# Mutating a minibinder against UPF0587 protein GA18326

The target, from Papilio xuthus: MVKIALQIKATLECVEKLYTNHPYYQWFLKLKCGSCGEVSEKFHDLTEAEKVPQKHNRSETNLLIKCKLCSRENSMDVIEGSNGVFTSNDVNKFKTIVIFDCRGVEPVDFEPKSGWIAEAEDDGKYI

The starting 91-residue minibinder: GKEELIKKIKEFLEIIDKAPKKDGRYVLTANFILSMSEDTGLAKQLKGAALIDENGKLNGESDDFSTPIPFEEKVVKKIKKKLKKILKELQ

Here is the predicted structure of the unmutated complex.
């Protein structure tokens, strides 16, 4: 069981906040099986809002995936409350924007899809 | 030079004006935003991502993103204002 943080790096102009449409954002990841080292050929996605039942118990997970090579059943969750907002204070630095709880798999590549939101700088003035 | 930058700024303003809108936000590609920022020093975008374990070890790293980013109208207005200011100073 491993916690993996996804950090983003950005430089901002006219933008104060950059974030995702949480909890609906689909995180597209290539996954490495912890048992045999097989890396998925395609990106798999998970989102906090979507849960699937696990066969052996009544618990739920955001992603249930069977290793293509060794057939081990692995799972991954978006950690509740871990989604972050990249701000002007974070410019040119990596900042955590989500954390995954990984059981049997590790993410090794990320492809951002649509669902990012860029908000304007707040002027902070009364007129 | 200067003439080439003027041409690029005018082109950027035109592309912004024609950009599709969704839910009151302009949709611009990451590559367009990156190109505009590299040429003008304005309007930045997502540059990279890293997957890091609890010990700070790198599991993976990504860059070269082309994902469209929807911008609030207020952000777009500020970008346009800054581009127009640069254009005026060059001319």

The target site spans the strand from V2 to A10, the loop from T11 to V15, strands and loops from E106 to A120, and neighbors such as L18 and F94. Every structure and outcome here is computed, not measured in a laboratory.

Mutations are always in the binder, and each mutant is compared with the parent sequence, the best design so far. The first parent has no reliably predicted binding position.

## L51Q

Q: Would swapping the parent sequence for L51Q improve predicted binding?

A: No, it is a setback. A hydrophobic side chain in the binder's second strand becomes polar, but neither version docks reliably, so no contacts explain the result.

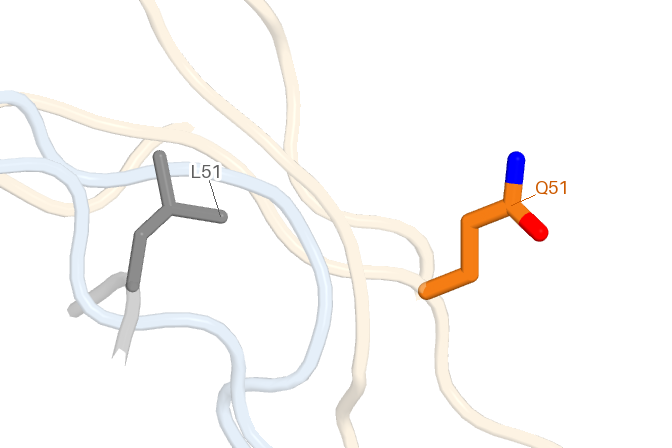
L51Q with the old binder overlaid on the new pose, old side chain gray and new orange; target residues, blue in these close-ups, are too distant to draw. Each close-up shows one of several predicted models, with close polar atoms joined by dashes; the text goes by what most predictions agree on, which may be fewer bonds.

## T67R

Q: Suppose someone swaps in T67R. Is that a predicted upgrade?

A: No, a downgrade. This loop gains a long, positive side chain, and the binder's placement remains uncertain.

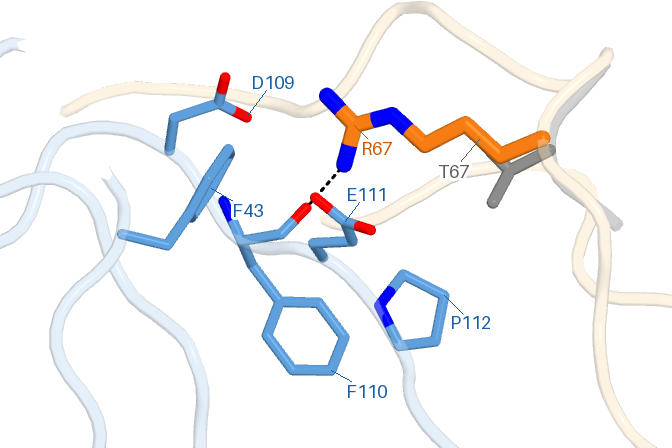
T67R, old binder overlaid on the new pose, near target F43 and D109 to P112.

## A43H and E54Y

Q: Briefly, what do A43H and E54Y do to predicted binding?

A: They impair it. Both put rings into loops, and without a dependable pose neither can be singled out.

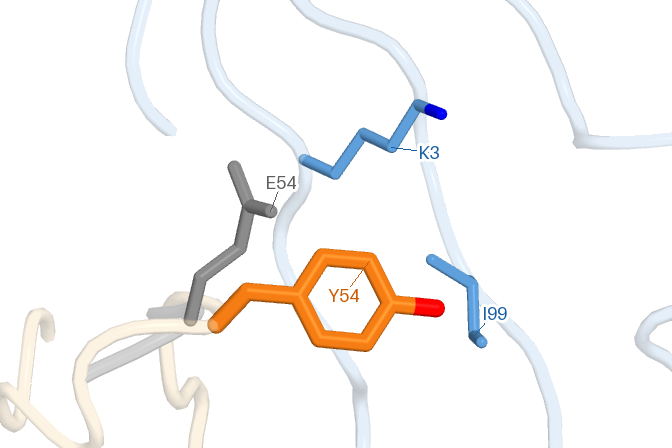
E54Y near target K3 and I99.

## F65L and V75M

Q: Are F65L and V75M expected to weaken binding?

A: Yes. A loop loses an aromatic ring and the third helix gains a flexible methionine. The complex is still too uncertain to show why.

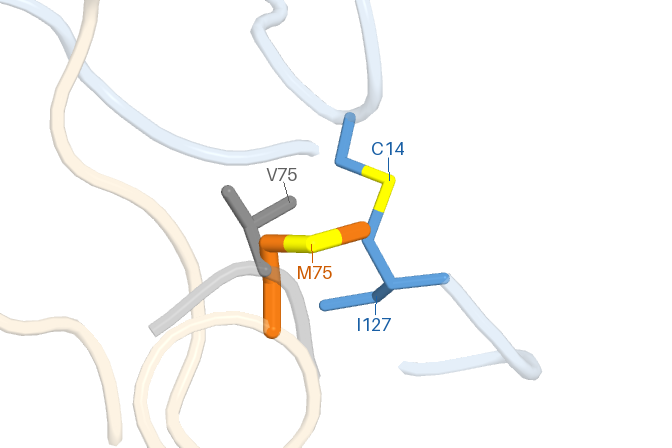
V75M, old binder overlaid on the new pose, near target C14 and I127.

## G48E and P70L

Q: Is the G48E, P70L mutant predicted to enhance affinity, reduce it or be neutral?

A: It enhances predicted affinity, and a well-defined pose appears. In the second strand, E48 pairs its backbone with target K9, forms a salt bridge to that lysine and rests against target F94. In the third strand, L70 makes backbone hydrogen bonds with target W116 and A118 and packs against I117.

Glycine is very flexible and proline lacks a backbone NH, so replacing them plausibly helps strand pairing, though their separate effects are unknown. Both mutations enter the parent sequence.

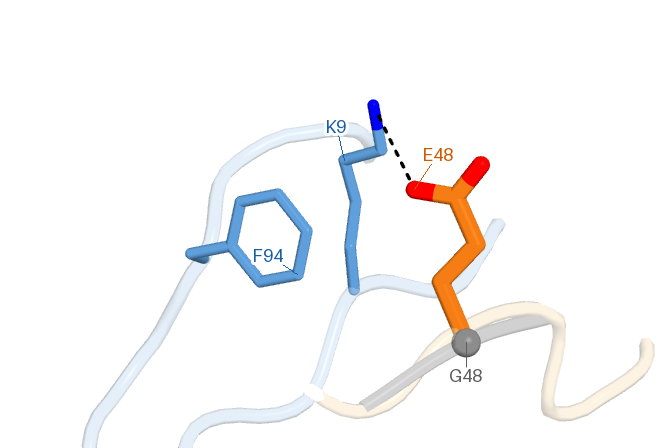
G48E with target K9 and F94.

## L46E

Q: Would replacing the parent sequence with L46E improve predicted binding?

A: No, it is a setback. In its loop, L46 packs against target L18, whereas E46 only grazes target F94. The binder shifts, gaining contacts through F32 and I33 but losing E48's backbone pairing with target K9. A charge probably suits this hydrophobic spot poorly.

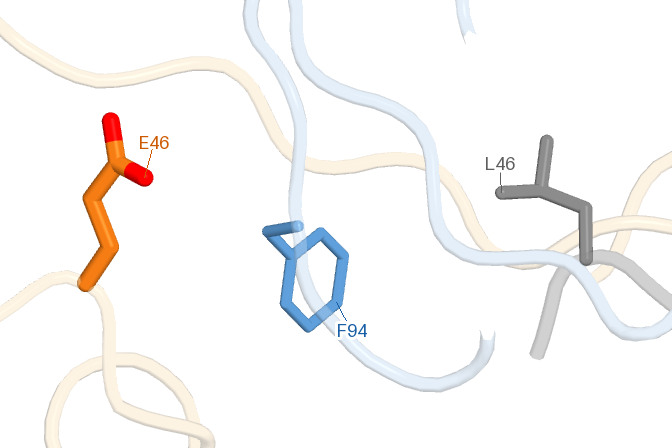
L46E, old binder overlaid on the new pose, with target F94.

## D63V

Q: Suppose D63V goes in. Is that an upgrade in predicted binding?

A: Yes. The loop aspartate has no stable target contact, while valine lies against target F110. Binder F65 also reaches target I8, although binder S62 loses its hydrogen bond to the target F110 backbone. Covering an aromatic ring with a nonpolar group likely outweighs that loss. D63V is kept.

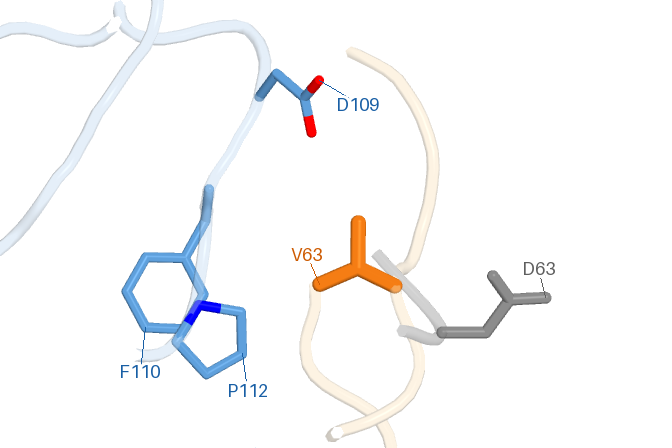
D63V with target D109, F110 and P112.

## A43R and A50Y

Q: In short, how do A43R and A50Y affect predicted binding?

A: They impair it. Loop residue 43 trades a backbone hydrogen bond to target E13 for packing against it. Y50 keeps alanine's strand pairing with target Q7 and contact with F94, but binder E48 loses touch with F94. The tyrosine may crowd its neighbor, though either mutation could be responsible.

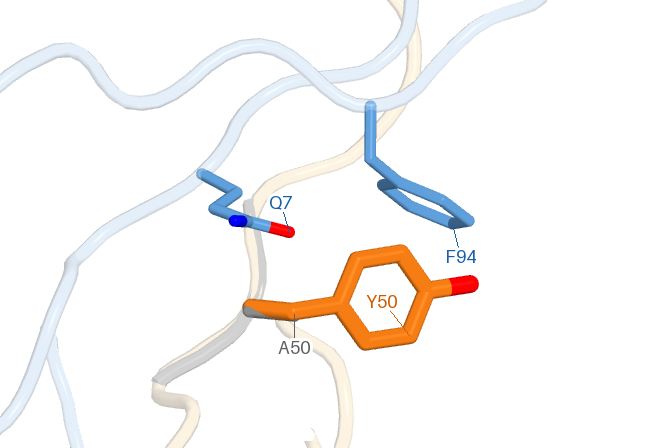
A50Y with target Q7 and F94.

## A49V, N59K and E72T

Q: Do A49V, N59K and E72T make this a weaker binder in the prediction?

A: No, it is about unchanged. Strand residue V49 adds target L6 to alanine's contact with F110. In the loops, K59 exchanges a hydrogen bond to the target P107 backbone for a salt bridge with E106, and T72 exchanges one to the target A120 backbone for one to D123. Binder R25 loses its salt bridge with target E119. Gains and losses seem to cancel, and the parent stays.

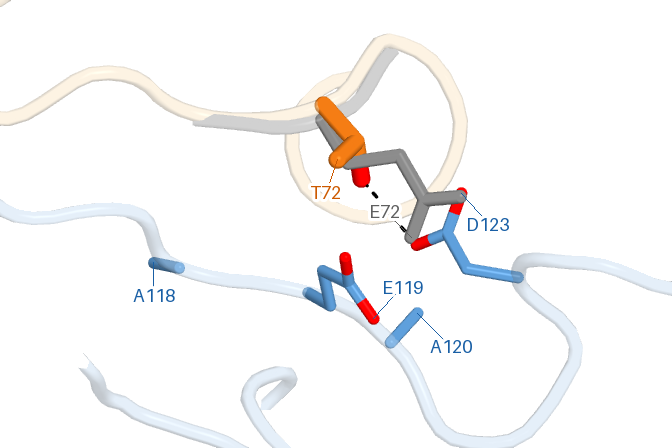
E72T with target A118, E119, A120 and D123.

## E72L

Q: Does E72L classify as enhancing, reducing or neutral for predicted affinity?

A: Strongly reducing. Leucine keeps the backbone pairing with target A118 but loses the hydrogen bond to A120, and binder V75 leaves target C14. Binder R25 loses its salt bridge too, but that also happens in the neutral mutant containing E72T. The likelier problem is that leucine, unlike threonine, offers no replacement hydrogen bond.

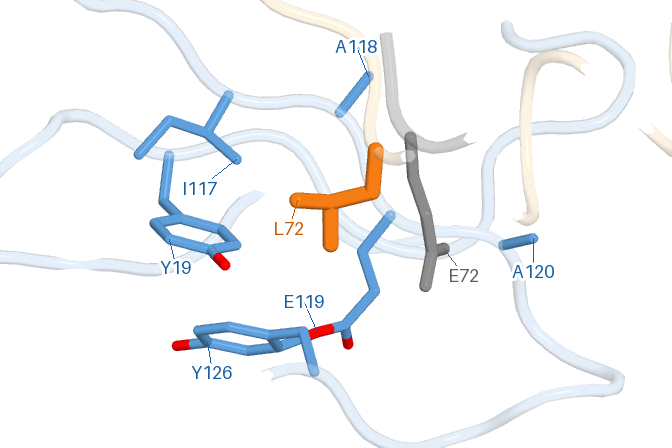
E72L with target Y19, I117 to A120 and Y126.

## A50M and E72T

Q: Would switching to A50M with E72T improve predicted binding?

A: No, it is a lateral change, and neither is kept. M50 retains alanine's contacts with target Q7 and F94. T72 again bonds to target D123 in place of A120, supporting the idea that this position needs a polar group.

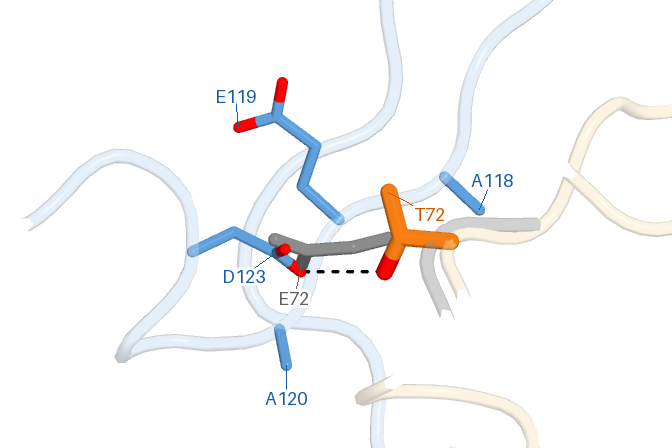
E72T with target D123 and A118 to A120.

## Q45I and F65E

Q: Suppose someone introduces Q45I and F65E. Is an upgrade expected?

A: No, a large downgrade. Loop residue 45 gives up a hydrogen bond to the target E13 backbone, but bonds to the T11 backbone and packs against V15 and L18. F65 nestles against target I8, P112 and W116, whereas E65 holds no lasting contact. Losing that hydrophobic packing is the likelier cause, though it is not tested alone.

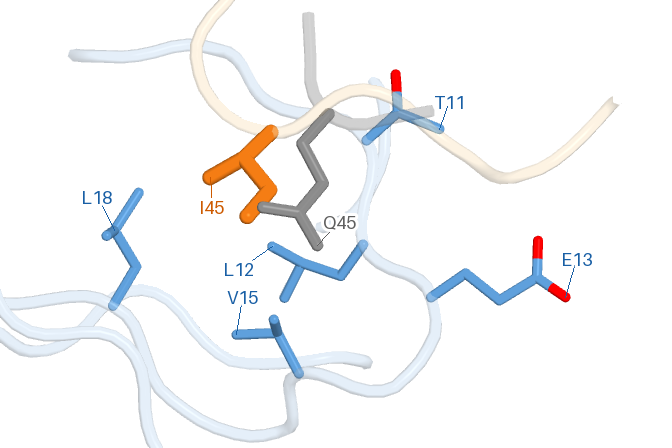
Q45I with target T11, L12, E13, V15 and L18.

## I52L

Q: Briefly, I52L and predicted binding?

A: It impairs it. Both residues pair with the target A5 backbone and lie against Q7, so the contacts do not explain the drop. Beta-branched isoleucine may simply support the strand better.

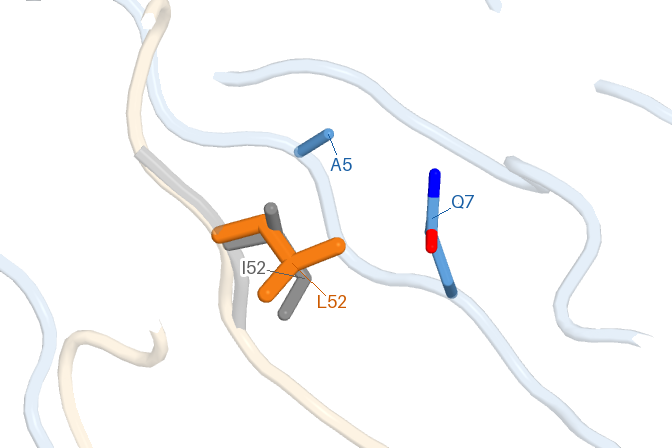
I52L with target A5 and Q7.

## D53R, F65Y and K78L

Q: Are D53R, F65Y and K78L predicted to weaken binding?

A: Yes, greatly. Loop residue D53 only brushes target K3 and I4, while R53 packs against I4 and forms a salt bridge with E106. However, Y65 keeps target P112 and loses I8 and W116, and helix residue 78 keeps target C14 and loses A120. Tyrosine's hydroxyl may fit the hydrophobic patch poorly, but the blame could be shared.

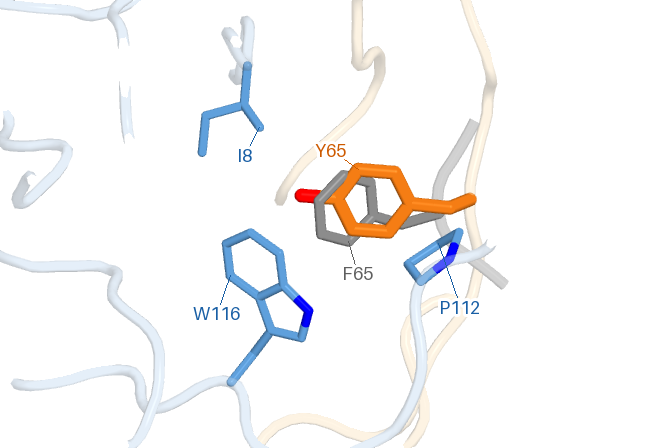
F65Y with target I8, P112 and W116.

## Q45L, D53N and P68D

Q: Do Q45L, D53N and P68D enhance, reduce or leave unchanged the predicted affinity?

A: They enhance it, and all three loop mutations are kept. L45 replaces glutamine's hydrogen bond to target E13 with packing against L12 and V15. N53 and D68, like their predecessors, only skim the target. Binder K47 gains target A10 and binder T67 gains target W116, while binder F65 loses target I8.

Leucine's nonpolar fit is a plausible but unisolated cause. It also suggests that F65E, more than Q45I, explains that pair's decline.

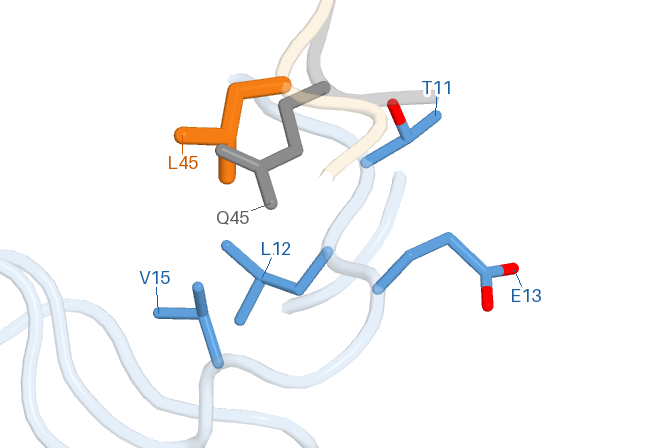
Q45L with target T11, L12, E13 and V15.

## A49V, A50M and E61M

Q: Would adopting A49V, A50M and E61M improve predicted binding?

A: No, it is a major setback. V49 adds target L6, M50 keeps alanine's partners, and loop residue 61 goes from grazing target V108 to packing against D109. Meanwhile, binder L45, K47 and L51 lose target L12, A10 and D109, respectively. A49V and A50M each appear in a neutral mutant, so the cause may be their combined bulk, E61M or the changed parent.

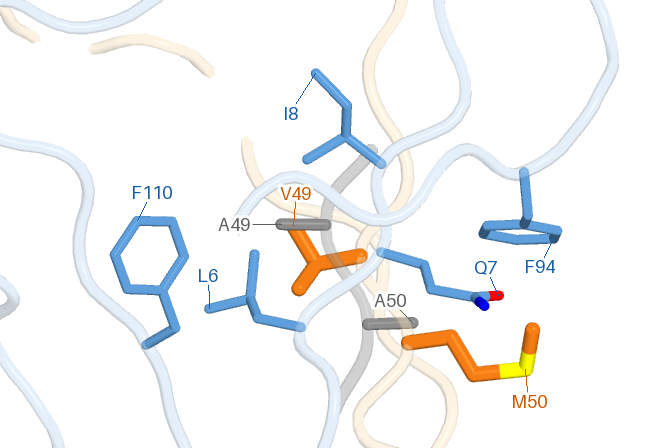
A49V and A50M with target L6, Q7, I8, F94 and F110.

## What this target wants

The best design carries Q45L, G48E, D53N, D63V, P68D and P70L. It has a confidently modelled interface and is predicted to bind far better than the start.

Its sequence: GKEELIKKIKEFLEIIDKAPKKDGRYVLTANFILSMSEDTGLAKLLKEAALINENGKLNGESVDFSTDILFEEKVVKKIKKKLKKILKELQ

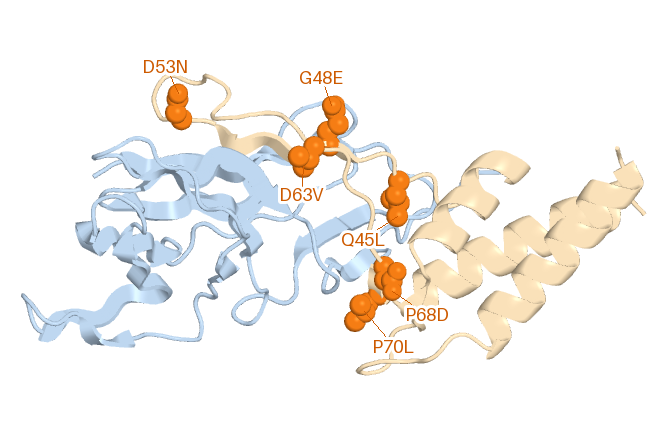
The final complex, target pale blue and binder pale orange, with side chains that differ from the start as orange spheres.

The predictions favor backbone pairing along two target strands. Binder E48, A50 and I52 pair with target K9, Q7 and A5, while binder L70 and E72 pair with target W116 and A118. Glutamate at 48 complements target K9, and isoleucine beats leucine at 52.

They also favor nonpolar side chains around those strands: binder L45 against target L12 and V15, L51 against target I4 and L6, F65 against target P112 and W116, and L70 against target I117. Leucine at 46 and valine at 63 both outperform acidic residues, although V63's contact with target F110 is not evident in the final model. Position 72 appears to need a side chain that can hydrogen bond.

The predictions argue against a negative charge at 46 and leucine at 72. Less certainly, since these mutations come in combinations, they argue against glycine at 48, proline at 70, replacing F65, and enlarging 49 and 50 together.